User: The target is a type II toxin-antitoxin system HicA family toxin from a Gammaproteobacteria bacterium: MAKPCTYRKLIKILKKHDSRFVIEEKRGKGSERMILHPDIDGREAAYPVKCHGEGTELRTGTVDAILRRFNLPKNLV

The starting nanobody, numbered sequentially rather than by an antibody scheme, is: QVQLVESGGGLVQPGGSLRLSCAASGFTSSSYTMAWFRQAPGKEREGVSWLMSIGGLTTYVDSVKDRFTISRHNANNTVYLQMNMLKPEDTAIYYCAAREYSRGPIGTTRFDYWGQGTQVTVSS

Here is the predicted structure of the unmutated complex.
């Protein structure tokens, strides 16, 4: 199971693991951010995250879902 | 009808620079995700740079980060790849590719349009 972590920490871990991760901010509602990757198994992948700032705590379930969407090991976090 | 035509390839010494161009016709390139792929002899084709249609976001594989820059000139409907500090391992055929933006399910996109490729050779 992935650990909980802040939004800031998760993004740092993702980009350290794969520098192609990109964040789109303020898409749709103001608190939503989109985590994007151009090539997960040959396809573009995305995950919307509700975020009230860089220090927002993400629950374990949310972290697991993000890692699963991008085909990443759970122990990355 | 969508066409992509690459140009700007050539022979260059290590440490040199090249600028690749991808002239797009049959669509407005700002409405598409544009990308550069490359294929070295005996290797699989790999994506190296992406320019997303949304937000103008760009991203790169680690091996070219801070050396390659993808950009778009809307007036000419042309996408560029500025390649600096070139290395022998950058030697490949470079392809321009386009994917129409889709509002379908998140994570379900692929590239439907490809150029003919342009050779880049980095040799000492």
């Amino acid at each position: 199971m992935a650990k909980p972590c802040t939004y800031r920490k998760l993004i740092k871990i993702l980009k350290k693991h794969d520098s192609r991760f990109v964040i789109e901010e303020k898409r749709g509602k103001g608190s939503e951010r989109m985590i994007l990757h151009p090539d997960i198994d040959g396809r573009e992948a995305a995950y919307p995250v509700k975020c009230h700032g860089e220090g927002t705590e993400l629950r374990t379930g949310t972290v697991d879902a993000i890692l699963r969407r991008f085909n990443l090991p759970k122990n990355l976090v | 009808q969508v066409q992509l035509v690459e140009s700007g390839g050539g022979l260059v010494q290590p440490g040199g620079s090249l600028r690749l161009s991808c002239a797009a016709s049959g669509f407005t390139s700002s409405s598409y995700t544009m990308a550069w792929f490359r294929q070295a002899p005996g290797k699989e084709r790999e994506g190296v740079s992406w320019l997303m249609s949304i937000g103008g976001l760009t991203t790169y594989v680690d091996s070219v980060k801070d050396r390659f820059t993808i950009s778009r000139h809307n007036a000419n409907n042309t996408v560029y790849l500025q390649m600096n500090m070139l290395k022998p391992e950058d030697t490949a055929i470079y392809y321009c590719a386009a994917r129409e933006y889709s509002r379908g399910p998140i994570g379900t996109t692929r590239f439907d349009y490809w150029g003919q490729g342009t050779q880049v050779t980095v040799s000492s």

Reply: Every structure and binding effect here is a computed prediction, not a measurement.

User: The first candidate is Y101F/R103F, at two CDR3 positions with no steady target contact. Is predicted binding stronger or weaker?

Reply: Neither; about equal. The phenylalanines find no steady partner either, which probably explains it. The starting design remains the incumbent.

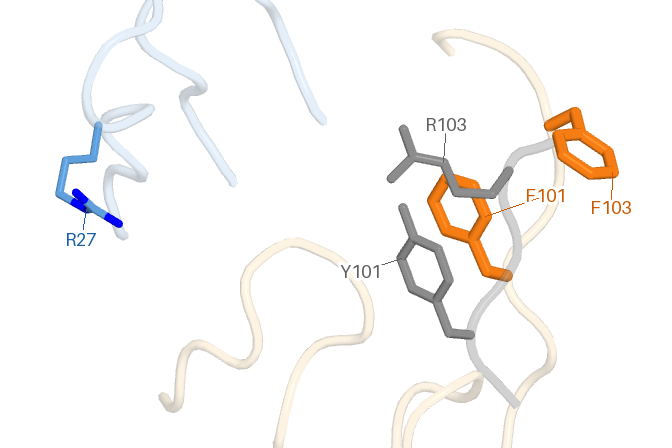
Y101F/R103F with target R27; close-ups show old side chains gray, new ones orange and target residues blue. Each close-up shows one of several predicted models, with close polar atoms joined by dashes; a bond that most other predictions lack is treated as absent in the text.

User: In W50E/G107R, CDR2's W50 packs on target R20 and P38, while G107 grazes target R43 and E44. Which way does predicted binding move?

Reply: Sharply downward, with no reliable pose. Glutamate may be a poor substitute for a broad ring against proline, or arginine may crowd the glycine's space.

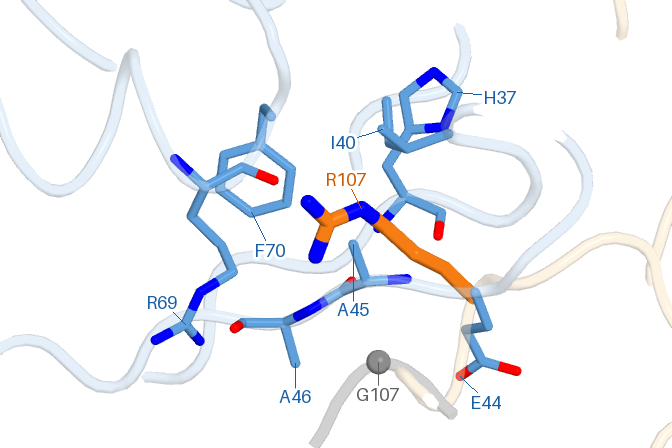
G107R, overlaid on the earlier pose, near target H37, E44 and R69.

User: Next is L57A/Y101S/T109R. L57 packs on target V22, E24 and L36, Y101 has no steady partner, and T109 brushes target G42 and R43. Is predicted affinity lost?

Reply: No, it rises, making this the incumbent. A57 and S101 touch the target lightly, and R109 has no steady contact. Binder T33, R99 and G104 now reach target E44, G42 and R43, respectively. Smaller side chains may let the loops settle closer, though no single change can be credited.

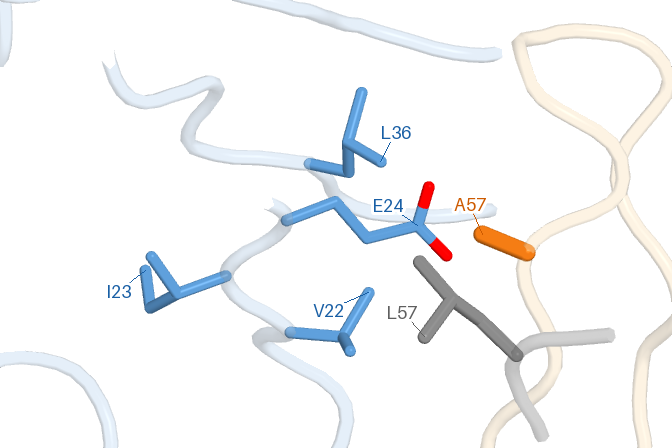
L57A beside target V22, E24 and L36.

User: In M52F/T59D, M52 lies against target L36, H37, P38 and E44. T59 hydrogen-bonds to target R20's backbone and packs on R20 and P38. Stronger or weaker?

Reply: Much weaker in the prediction, with no dependable pose. A rigid ring may not fit where methionine bends, and aspartate puts charge against proline.

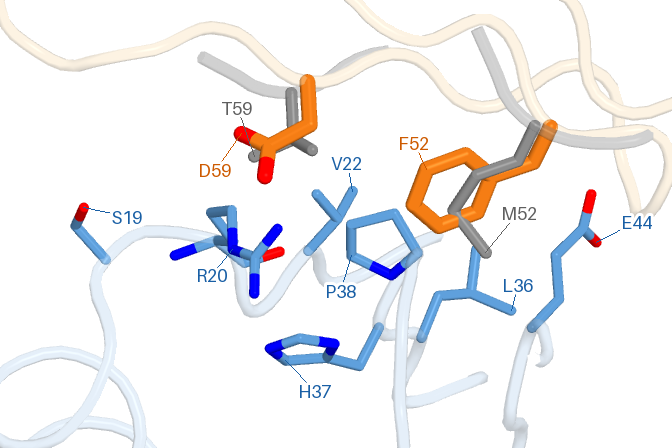
M52F/T59D among target R20, L36, P38 and E44.

User: T33I/T59V/G104R alters T59 again, along with T33, which hydrogen-bonds to target E44, and G104, whose backbone bonds to target R43. Where does modelled binding go?

Reply: Far down, and the pose is uncertain. Both threonines lose their hydroxyls, which plausibly costs two hydrogen bonds.

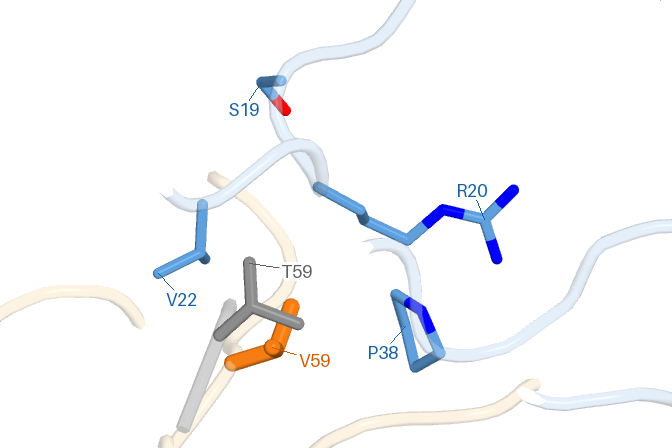
T59V near target S19, R20, V22 and P38.

User: M52W/S101E/I106L replaces the methionine and two residues at target R43: S101 grazes it and E44, and I106 packs on it. Does predicted affinity drop?

Reply: Yes, heavily, and no convincing pose emerges. Tryptophan may be too bulky at 52, or E101 may repel target E44.

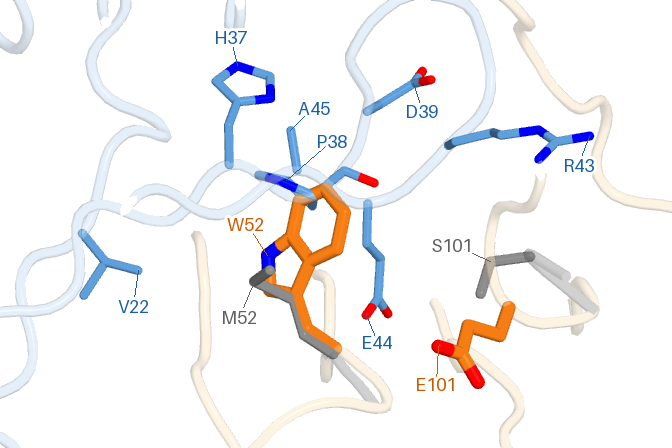
M52W/S101E, overlaid on the earlier pose, near target P38, R43 and E44.

User: G104R/I106R changes two residues touching target R43, through a backbone bond and packing respectively. Is predicted binding stronger or weaker?

Reply: Stronger, so both join the incumbent. R104 keeps the backbone bond, and R106 has no steady contact, leaving the gain unexplained. The result suggests that the threonine changes were the trouble in T33I/T59V/G104R.

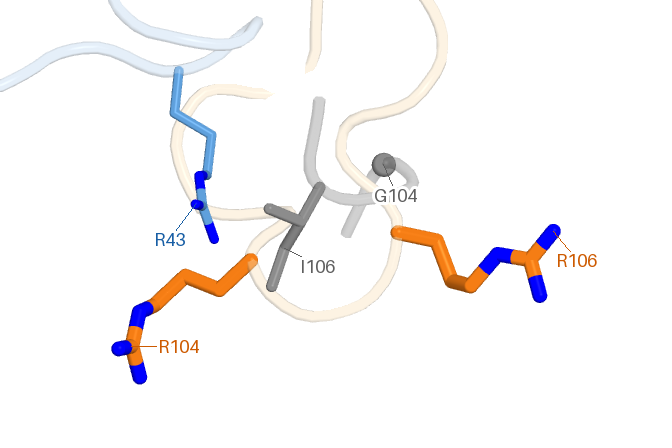
G104R/I106R near target R43, with the old binder laid onto the new pose.

User: What about R99F? R99 forms a salt bridge with target D39, bonds to the backbones of P38 and G42, and packs on G42. Which way does binding move?

Reply: Upward in the prediction, and the incumbent takes F99. It only brushes target G42 and R43, but CDR2 gains contacts: M52 with target V22, S53 with E44 and A57 with E24. Giving up arginine's polar contacts apparently lets CDR2 seat better.

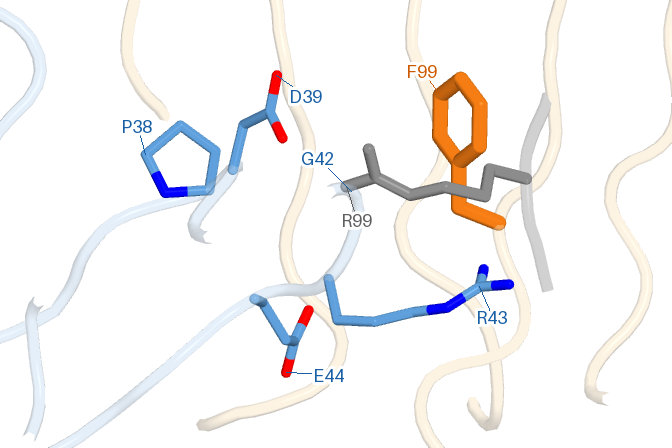
R99F beside target P38, D39, G42 and R43.

User: In S53L/T59I/F111N, S53 bonds to target E44 through backbone and side chain, T59 holds target R20, V22 and P38, and F111 grazes target R43. Is affinity lost?

Reply: Yes, predicted affinity falls. L53 keeps only the backbone bond, I59 only the packing, and N111 no steady contact. Binder I54 gains target A46, but M52 loses V22 and A57 loses E24. The missing hydroxyls are a likely cause.

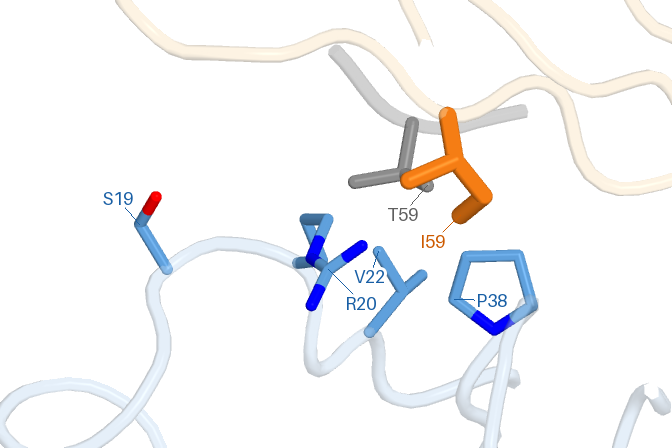
T59I against target R20, V22 and P38.

User: T28S/Y32P changes two CDR1 residues without steady target contacts. Stronger or weaker?

Reply: Far weaker, as modelled. Neither new residue gains a partner, but CDR3 contacts rearrange: some form, while E100 loses target R43 and S101 loses E44. Proline may distort CDR1 and disturb the neighboring loop.

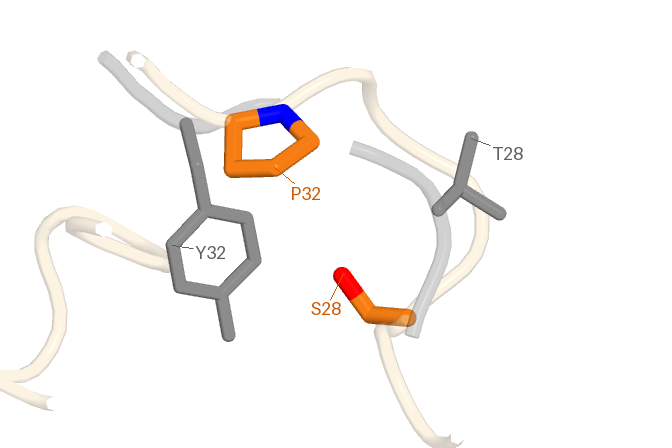
T28S/Y32P, with the old binder laid onto the new pose and no target residue close enough to draw.

User: S53K/D112R replaces the serine bonded to target E44 and an aspartate salt-bridged to target R43. Which direction does predicted binding take?

Reply: Steeply downward. K53 retains only the backbone bond, R112 pairs with target D39 instead, and binder E100 and S101 lose their contacts. The new salt bridge seemingly cannot replace the original network.

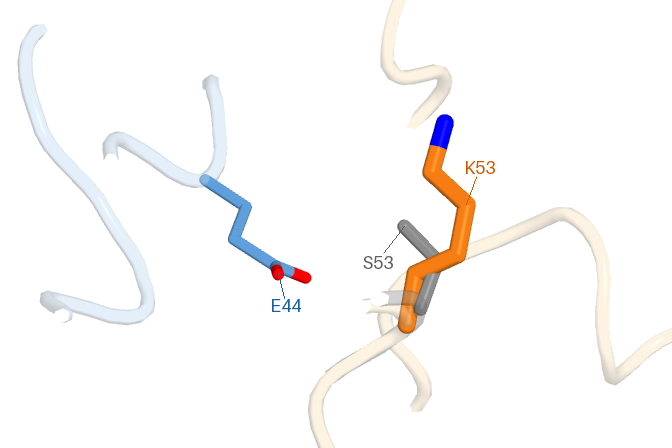
S53K beside target E44.

User: In T59S/E100R, T59 bonds to and packs on the target's R20 patch, and E100 has a backbone bond to target R43. Does predicted affinity suffer?

Reply: Yes, greatly. S59 keeps the hydrogen bond but packs only on P38, suggesting that threonine's methyl matters. R100 hardly reaches R43, perhaps through repulsion, and binder R110 stops packing there.

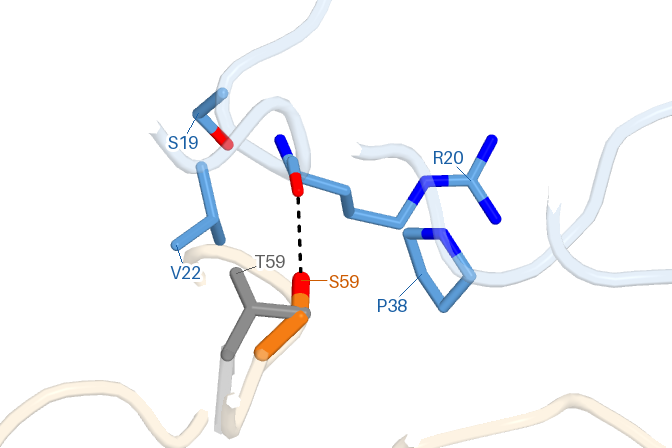
T59S near target R20, V22 and P38.

User: T59I/S101D revisits that threonine and changes S101, now packed on target E44. Is modelled binding stronger or weaker?

Reply: Much weaker. I59 again packs without the hydrogen bond, and binder M52 and A57 again lose target V22 and E24. D101 makes a backbone bond to target R43, but its charge may sit badly near E44.

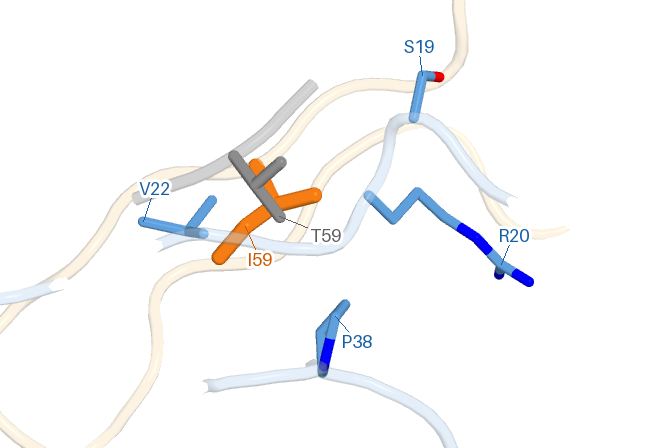
T59I beside target S19, R20, V22 and P38.

User: E100L/R110E/D112K changes three partners of target R43: E100 makes a backbone bond, R110 packs despite its like charge, and D112 forms a salt bridge. Where does predicted binding go?

Reply: Far down, and the pose shifts. L100 packs on R43, E110 merely skims target G42, and K112 has no steady partner. Moving the acid to 110 apparently fails to restore the pairing with R43.

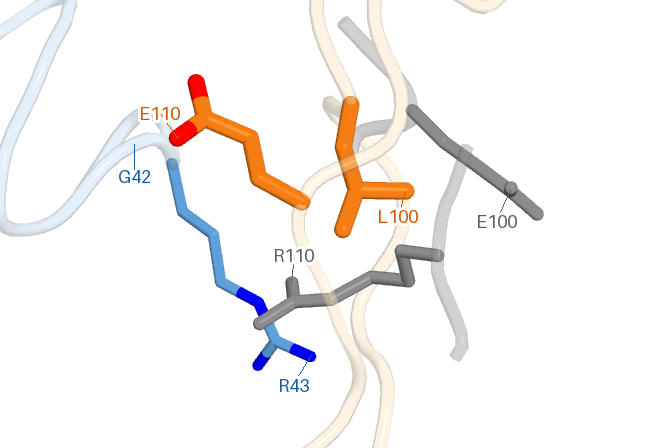
E100L/R110E near target G42 and R43.

User: In W50Q/T58Y, W50 rests on target R20 and P38, and T58 brushes target V22. Is affinity lost?

Reply: Yes, the predicted loss is large, with no trustworthy pose. As with W50E, removing the ring is a plausible cause, though tyrosine could also crowd the site.

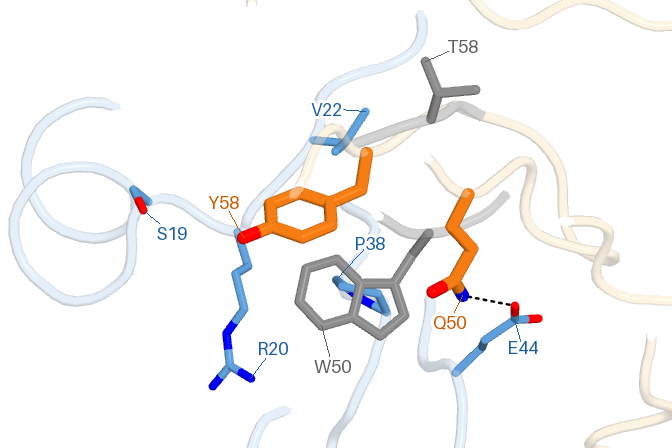
W50Q/T58Y near target R20, V22 and P38.

User: In S30D/F111T/D112E, S30 has no steady partner, F111 grazes target R43, and D112 salt-bridges to it. Stronger or weaker?

Reply: Weaker in the prediction. None of the new residues makes steady contact, and E100 loses its bond to R43. Glutamate keeps the charge but not the salt bridge, so length may matter.

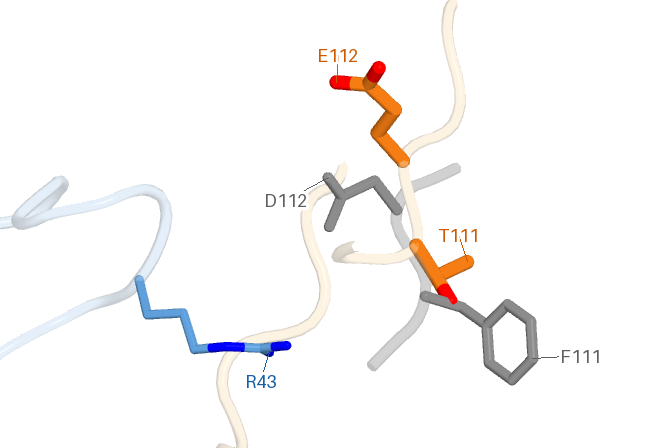
D112E/F111T near target R43.

User: Which design comes out best, and what does this target want?

Reply: The incumbent, L57A/R99F/Y101S/G104R/I106R/T109R, has a confidently modelled interface and far better predicted binding than the start: QVQLVESGGGLVQPGGSLRLSCAASGFTSSSYTMAWFRQAPGKEREGVSWLMSIGGATTYVDSVKDRFTISRHNANNTVYLQMNMLKPEDTAIYYCAAFESSRRPRGTRRFDYWGQGTQVTVSS

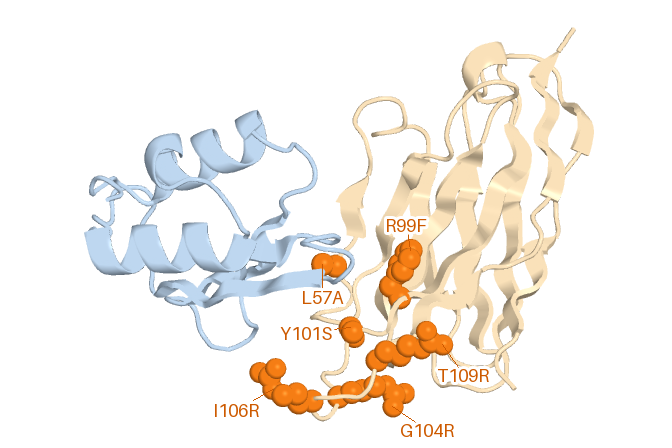
The final complex, target pale blue and binder pale orange, with side chains that differ from the start as orange spheres.

The predictions favor aromatic W50 and flexible M52 against the target's surface around P38, with T59 supplying both a hydroxyl for R20's backbone and a methyl for packing. Framework D62 and K65 bond to target S19. Target E44 is held by the small hydroxyl residues T33 and S53 and by I54's backbone. Target R43 pairs with a short acid at 112, supported by E100 and R110.

They also favor phenylalanine over arginine at 99, and small residues at 57 and 101. They disfavor rings at 52, acids at 101, proline at 32, charge reversals around target R43, and replacing W50 or T59. Apart from R99F, these preferences are inferred from changes made in combination.